Interviewer: An aspartate, charged and polar, sits beside a largely nonpolar stretch of helix surface on our target, a bacterial four-helix bundle protein.

The target sequence is: MNRFKNLVVWKQALDLSVEVYRVTENFPKKEVYGLASQMQRAGVSVPSNIAEGAARNHDGEFYHFLGIACGSAAELYTQTMIARELEYITRAQSDKITSELDHIMNRIFRLQEQLETKHKKRPARS

The starting design, a 63-residue minibinder, is: MYQVVKDVAVLLSAYLADDNEAIEKGYKDLEASVKSFVKKGPSHEQANKLIAELTEAFAEVVQ

The predicted pose of the binder on its target:
Amino acid sequence: MNRFKNLVVWKQALDLSVEVYRVTENFPKKEVYGLASQMQRAGVSVPSNIAEGAARNHDGEFYHFLGIACGSAAELYTQTMIARELEYITRAQSDKITSELDHIMNRIFRLQEQLETKHKKRPARS
Amino acid sequence: MYQVVKDVAVLLSAYLADDNEAIEKGYKDLEASVKSFVKKGPSHEQANKLIAELTEAFAEVVQ
Repeated sequence: MNRFKNLVVWKQALDLSVEVYRVTENFPKKEVYGLASQMQRAGVSVPSNIAEGAARNHDGEFYHFLGIACGSAAELYTQTMIARELEYITRAQSDKITSELDHIMNRIFRLQEQLETKHKKRPARS
Repeated sequence: MYQVVKDVAVLLSAYLADDNEAIEKGYKDLEASVKSFVKKGPSHEQANKLIAELTEAFAEVVQ
């Protein structure tokens, strides 16, 4: 499999984690150890787990860590929507972050699908 | 367990099934449940509990 593809999603996730830090800077002080902190943690978790999985150089481990990364991405997606509904971030900021997360989740799934196909094809239901 | 957490689980399952209609519905349902949660005026404690449940369900699996 082309390692360049893995680097693209990792870089995309890393860039997004930086954007999360930037948008959470303006949250109310009560959120410093609440929503802001949790969004920052979830944001860093995505690229961290992609990198951890890739470094293991084992398809089963990579699949596992990609699953964890996808879960963190879904968590951050949800937290971003909460932040938008609380008006801590603008619609433009929210749309940008959620669009990038949708891309990241889709790319993670495609990687997991490729790893799964290498083992065997899923039986058709019919 | 909060409906938001259930909706995230459904969305992730839709991705694994590669079911585009289920993915689209999953996003819409999640957006609706988040909007409903915030509209109810949750306390800081309630919001933190939802976030903790999301983390526990989706981010705490470590090997």

How do they fit together?

Designer: Every structure here is a computed model, and every outcome is a prediction rather than a measurement. That aspartate is target D102, which hydrogen bonds to binder Y15 in helix 1 and Y27 in helix 2. Helix 2 continues along target M81, I82, E85 and L86, while helix 3 reaches target L35, Q38 and G71.

Interviewer: What happens when the binder changes from Y to L at position 15?

Designer: Computed binding goes down sharply. Besides bonding to target D102, Y15 rests against M105 and N106, whereas the leucine variant has no reliable pose. A short aliphatic side chain may be a poor substitute for a polar ring.

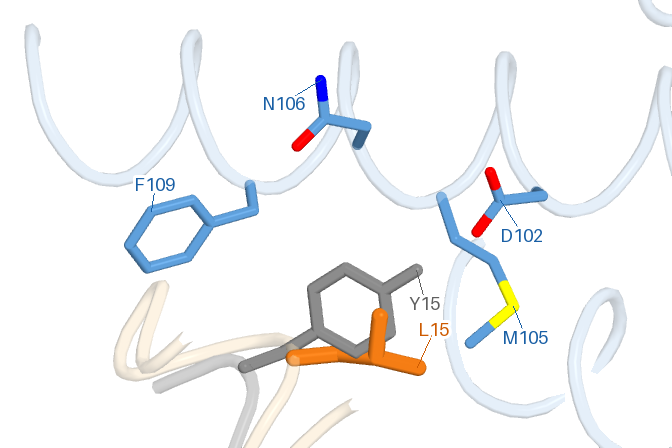
Y to L at position 15, overlaid on the earlier pose near target D102, M105, N106 and F109, with the old side chain gray, the new one orange and target residues blue. Dashes in these pictures mark polar contacts in a single prediction; the discussion ignores those that don't recur across predictions.

Interviewer: And Y to H at position 27 with L to V at position 30?

Designer: That variant scores below the start. Both original helix 2 residues touch target Y77, with Y27 also reaching target D102 and L30 reaching target M81. The smaller pair cannot be placed with confidence, and either change could be responsible.

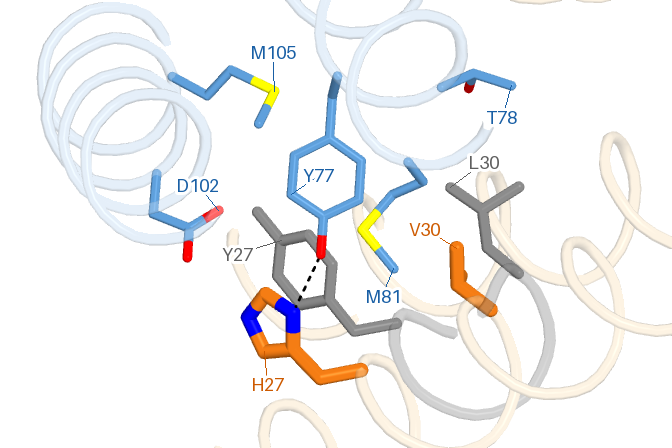
Y to H at position 27 and L to V at position 30, near target Y77, M81 and D102.

Interviewer: How about Y to K at position 27 with A to L at position 47?

Designer: It far outperforms the start in silico and becomes the best design so far. K27 still lies against target Y77 and replaces the hydrogen bond to D102 with a salt bridge. In helix 3, L47 reaches target L86, where alanine has no lasting contact. Binder V8 and L11 also gain contacts with target A74 and Y77. Charge pairing and extra nonpolar contact may each help, but their effects can't be separated.

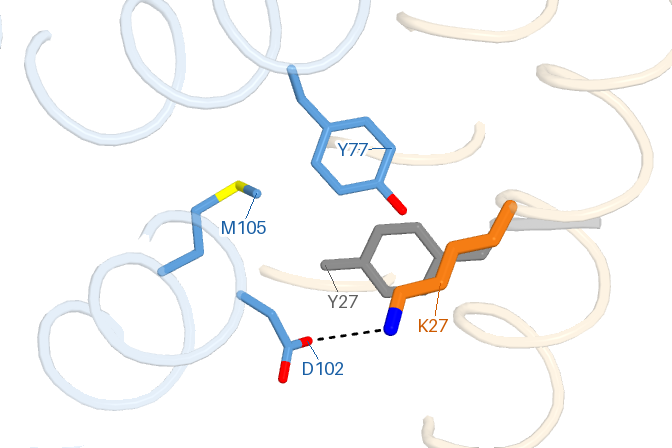
Y to K at position 27, with target Y77, D102 and M105.

Interviewer: From there, what about Y to F at position 15 and K to N at position 27?

Designer: The pair scores far below the best design so far. F15 stays against target D102 and M105 but lacks the hydroxyl for a hydrogen bond. N27 gives up the salt bridge and bonds to target Y77. Both polar links to D102 disappear, though that alone need not explain the drop, since a wholly nonpolar ring beside the acid may also matter.

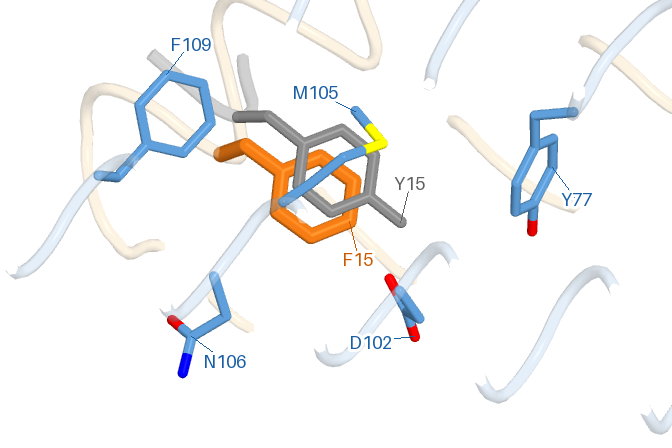
Y to F at position 15, with target D102, M105 and N106.

Interviewer: What do D to G at position 18 and I to L at position 51 do?

Designer: Computed binding goes up, and both changes carry forward. In the binder's loop, D18 leans on target F109, which glycine only grazes. In helix 3, L51 meets target L35 and Q38 just as isoleucine does. These contacts don't explain the gain.

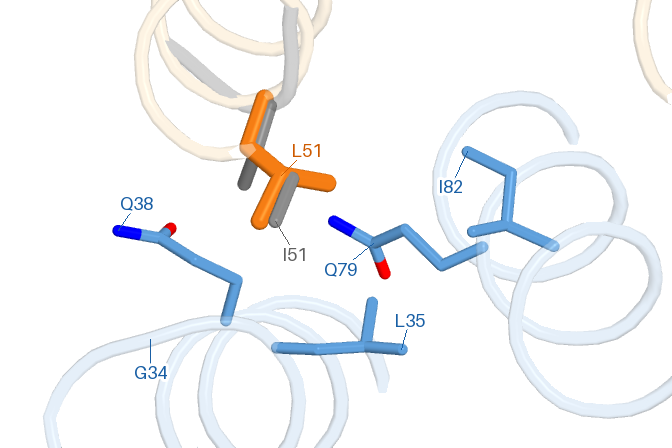
I to L at position 51, with target L35, Q38 and I82.

Interviewer: And L to H at position 16 with V to W at position 34?

Designer: This variant underperforms badly in silico. L16 in helix 1 covers target C70, and V34 in helix 2 nestles among target M81, I82 and E85. With the changes, no dependable pose emerges. Tryptophan may be too bulky, or histidine too polar.

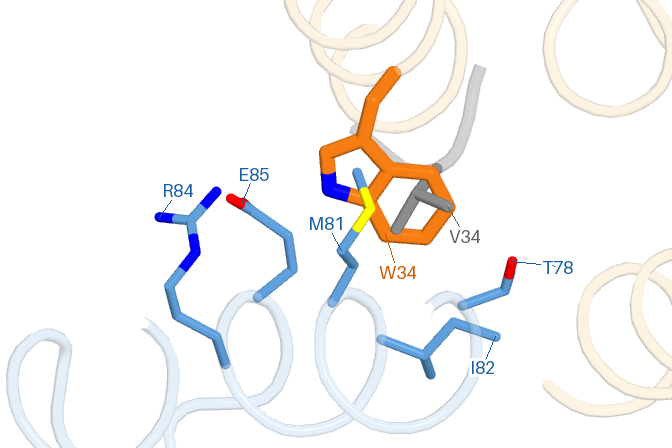
V to W at position 34, with target M81, I82 and E85.

Interviewer: What about K to Y at position 35?

Designer: Computed binding stays about level, so lysine remains. K35 in helix 2 lies against target E85, while tyrosine hardly reaches it. Despite the opposite charges of lysine and glutamate, that contact seems to contribute little.

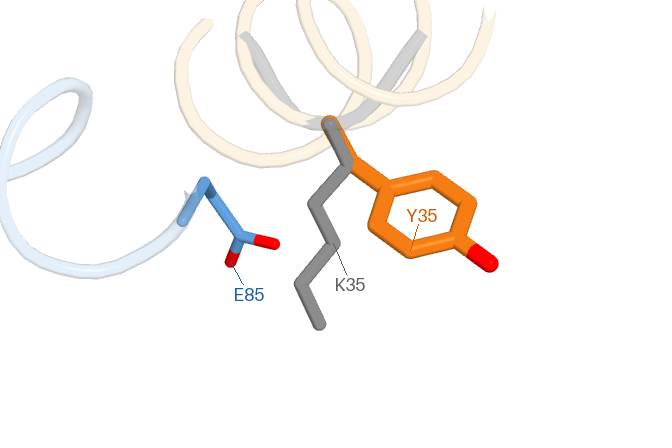
K to Y at position 35, beside target E85.

Interviewer: How does K to I at position 27 fare with E to V at position 60?

Designer: It scores about even with the best design so far, and neither change is kept. I27 retains contact with target Y77 but loses the salt bridge, and binder L30 leaves Y77. In helix 3, V60 loses glutamate's faint touch on target I68. The salt bridge therefore looks dispensable, at least in this combination.

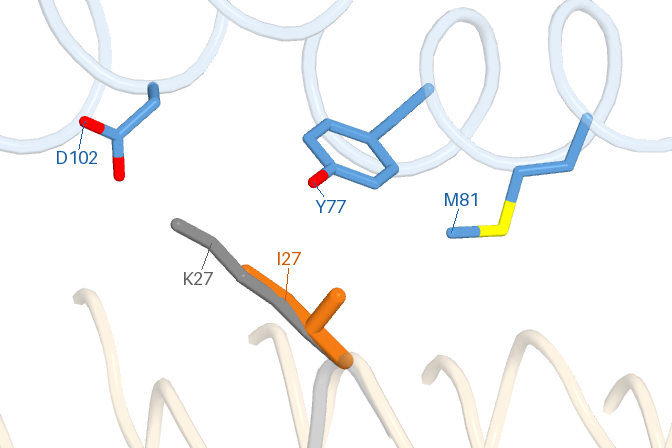
K to I at position 27, with target Y77, M81 and D102.

Interviewer: And V to K at position 38 with L to F at position 50?

Designer: Computed binding goes down steeply. K38 in helix 2 meets target E85 and L86, as valine does, and F50 in helix 3 makes fuller contact with target I82. However, binder T55 loses its hydrogen bond to target R41. The cost might come from a charge beside L86, or from the larger ring nudging helix 3.

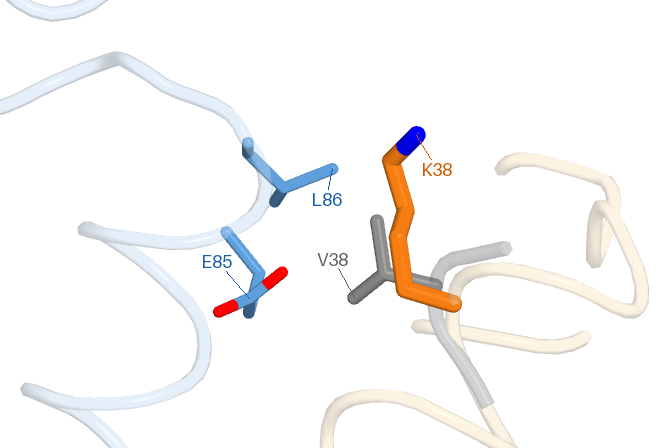
V to K at position 38, with target E85 and L86.

Interviewer: What comes of L to P at position 50 and E to N at position 60?

Designer: They score far below the best design so far. The original residues only brush target I82 and I68, and neither replacement holds a contact. Yet the binder shifts, its V34 leaving target E85 and its H44 losing a hydrogen bond to the backbone of target K30. Proline lacks the amide hydrogen a helix relies on, so a distorted helix 3 is a plausible cause.

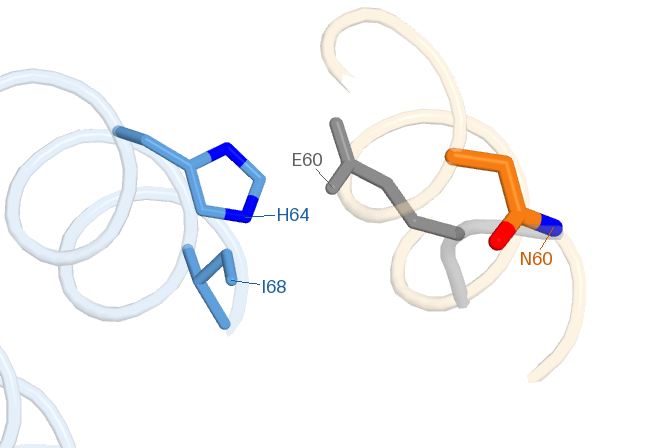
E to N at position 60, with target H64 and I68.

Interviewer: How about L to K at position 11 with E to Q at position 60?

Designer: In silico, it underperforms by a wide margin. K11 in helix 1 stays on target Y77 and adds a salt bridge to D102, while Q60 has no stable contact. Meanwhile binder K27 comes off target Y77, and binder L30 off target T78. Disturbed packing may outweigh the new charge pair.

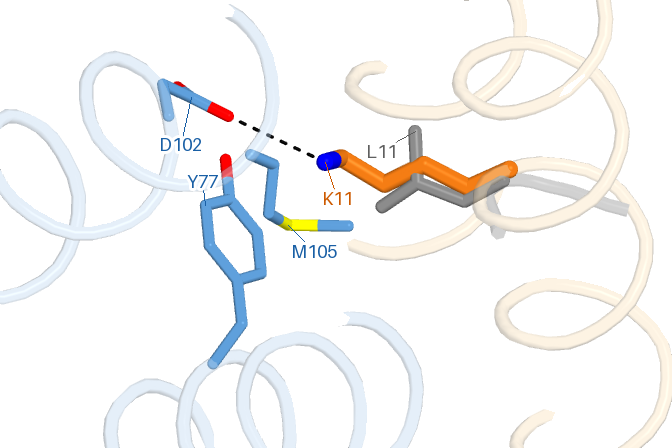
L to K at position 11, with target Y77, D102 and M105.

Interviewer: And F to M at position 58?

Designer: That scores above the best design so far and takes its place. F58 in helix 3 touches target G71 and E75, and methionine keeps both while adding A74. Binder V62 gains target G67, though binder Y15 loses target N106. A flexible side chain probably follows this glycine and alanine surface better than a rigid ring.

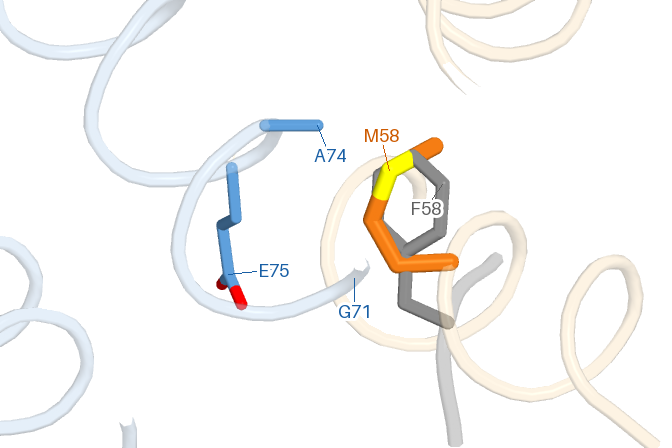
F to M at position 58, with target G71, A74 and E75.

Interviewer: What happens with Y to H at position 15 and K to N at position 27?

Designer: Computed binding is essentially unchanged, so neither is adopted. H15 keeps contact with target M105, N27 bonds to target Y77, and both polar links to D102 vanish. Binder H44 gains a hydrogen bond to target E31, while binder K35 nears the like charge of target R91. N27 fares much worse alongside F15, which suggests that a polar ring suits position 15, although the surrounding design differs too.

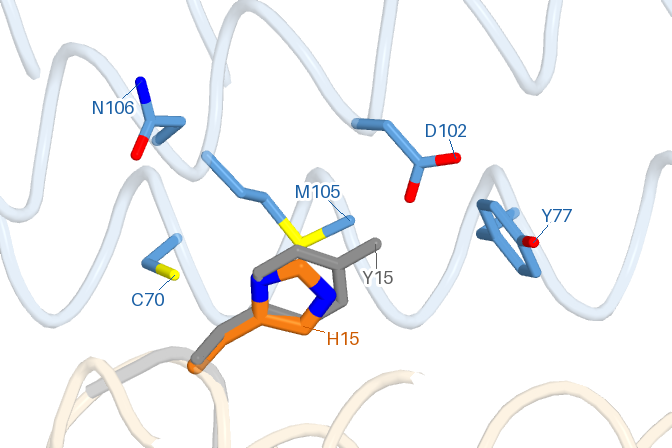
Y to H at position 15, with target Y77, D102 and M105.

Interviewer: And V to A at position 8 with I to K at position 23?

Designer: The variant scores much the same and is set aside. In helix 1, position 8 trades target A74 for T78. In helix 2, K23 hydrogen bonds to target N106, which isoleucine only skims. The effects may be small or may cancel.

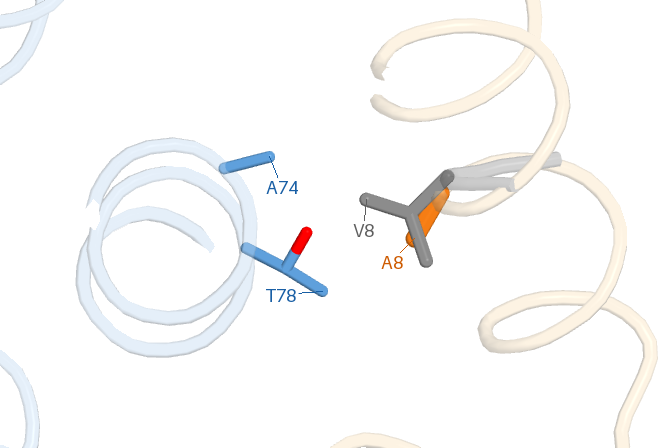
V to A at position 8, with target A74 and T78.

Interviewer: What about L to E at position 47 and L to M at position 50?

Designer: Computed binding holds steady, and both leucines stay. By now L47 is only in light contact with target E31, I82 and L86. E47 puts a like charge near target E31, while M50 settles more closely against I82. Binder Y15 regains target N106, and binder L51 loses target Q38. This edge of the interface appears fairly tolerant.

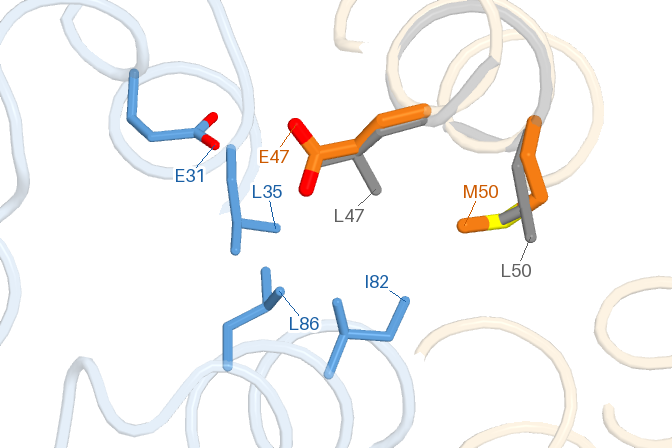
L to E at position 47 and L to M at position 50, with target E31, I82 and L86.

Interviewer: How does the binder respond to E to M at position 31?

Designer: It performs about equally in silico, so glutamate stays. Either side chain rests on target M81 from helix 2, and making that contact more hydrophobic brings no evident benefit.

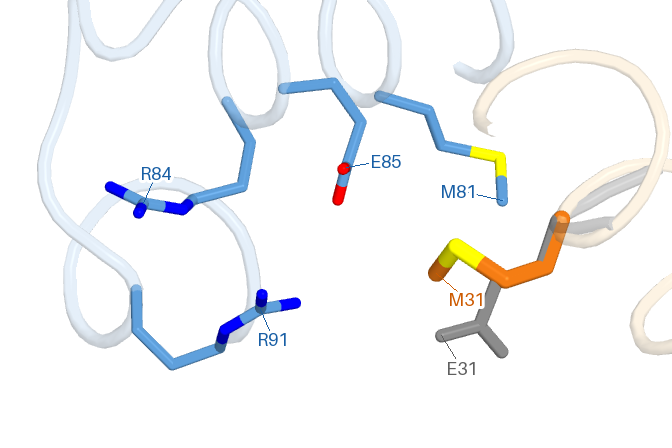
E to M at position 31, with target M81, R84 and E85.

Interviewer: And L to E at position 11 with G to A at position 18?

Designer: Computed binding goes down. E11 gives up leucine's contact with target Y77 and brings a negative charge near D102. A18 reaches target F109, but binder L12, Y15 and L16 lose their packing against target G71, D102 and C70, respectively. Both variants with a charge at position 11 underperform, which points toward a nonpolar residue there, though each includes another change.

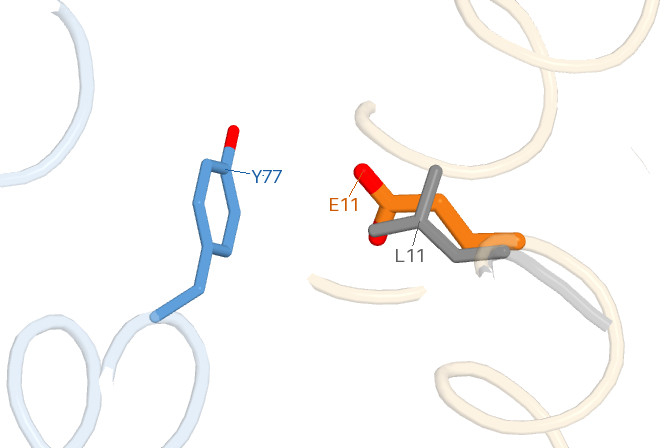
L to E at position 11, beside target Y77.

Interviewer: Which design comes out on top?

Designer: The one carrying Y to K at position 27, A to L at position 47, D to G at position 18, I to L at position 51 and F to M at position 58. It scores far above the start, with a confidently predicted interface.

Its sequence is: MYQVVKDVAVLLSAYLAGDNEAIEKGKKDLEASVKSFVKKGPSHEQLNKLLAELTEAMAEVVQ

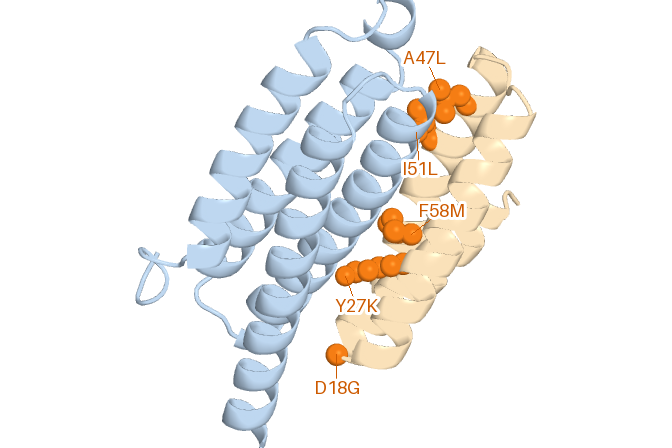
The whole final complex, with the target pale blue, the binder pale orange and side chains that differ from the start as orange spheres.

Interviewer: So what does this target want from a binder?

Designer: The predictions favor moderately sized nonpolar side chains along the target helix from G67 to L86. Binder L11, L12 and L16 cover the target from C70 to Y77, and binder L30, V34 and V38 continue toward L86. Methionine at position 58, over target G71 and A74, is the only gain traced to a single change. L47 and L51 arrive in favorable pairs, as does G18, so their own contributions are uncertain.

Near target D102, the predictions favor a polar ring at binder position 15. Lysine suits position 27, though its salt bridge appears optional. Binder H44 and T55 supply further modelled hydrogen bonds, the first to the backbone of target K30 and the second to target R41 and E75.

They disfavor leucine at binder position 15. On the less certain evidence of paired changes, they also argue against a charge at position 11, lysine at 38 with phenylalanine at 50, histidine at 16 with tryptophan at 34, histidine at 27 with valine at 30, and proline within helix 3.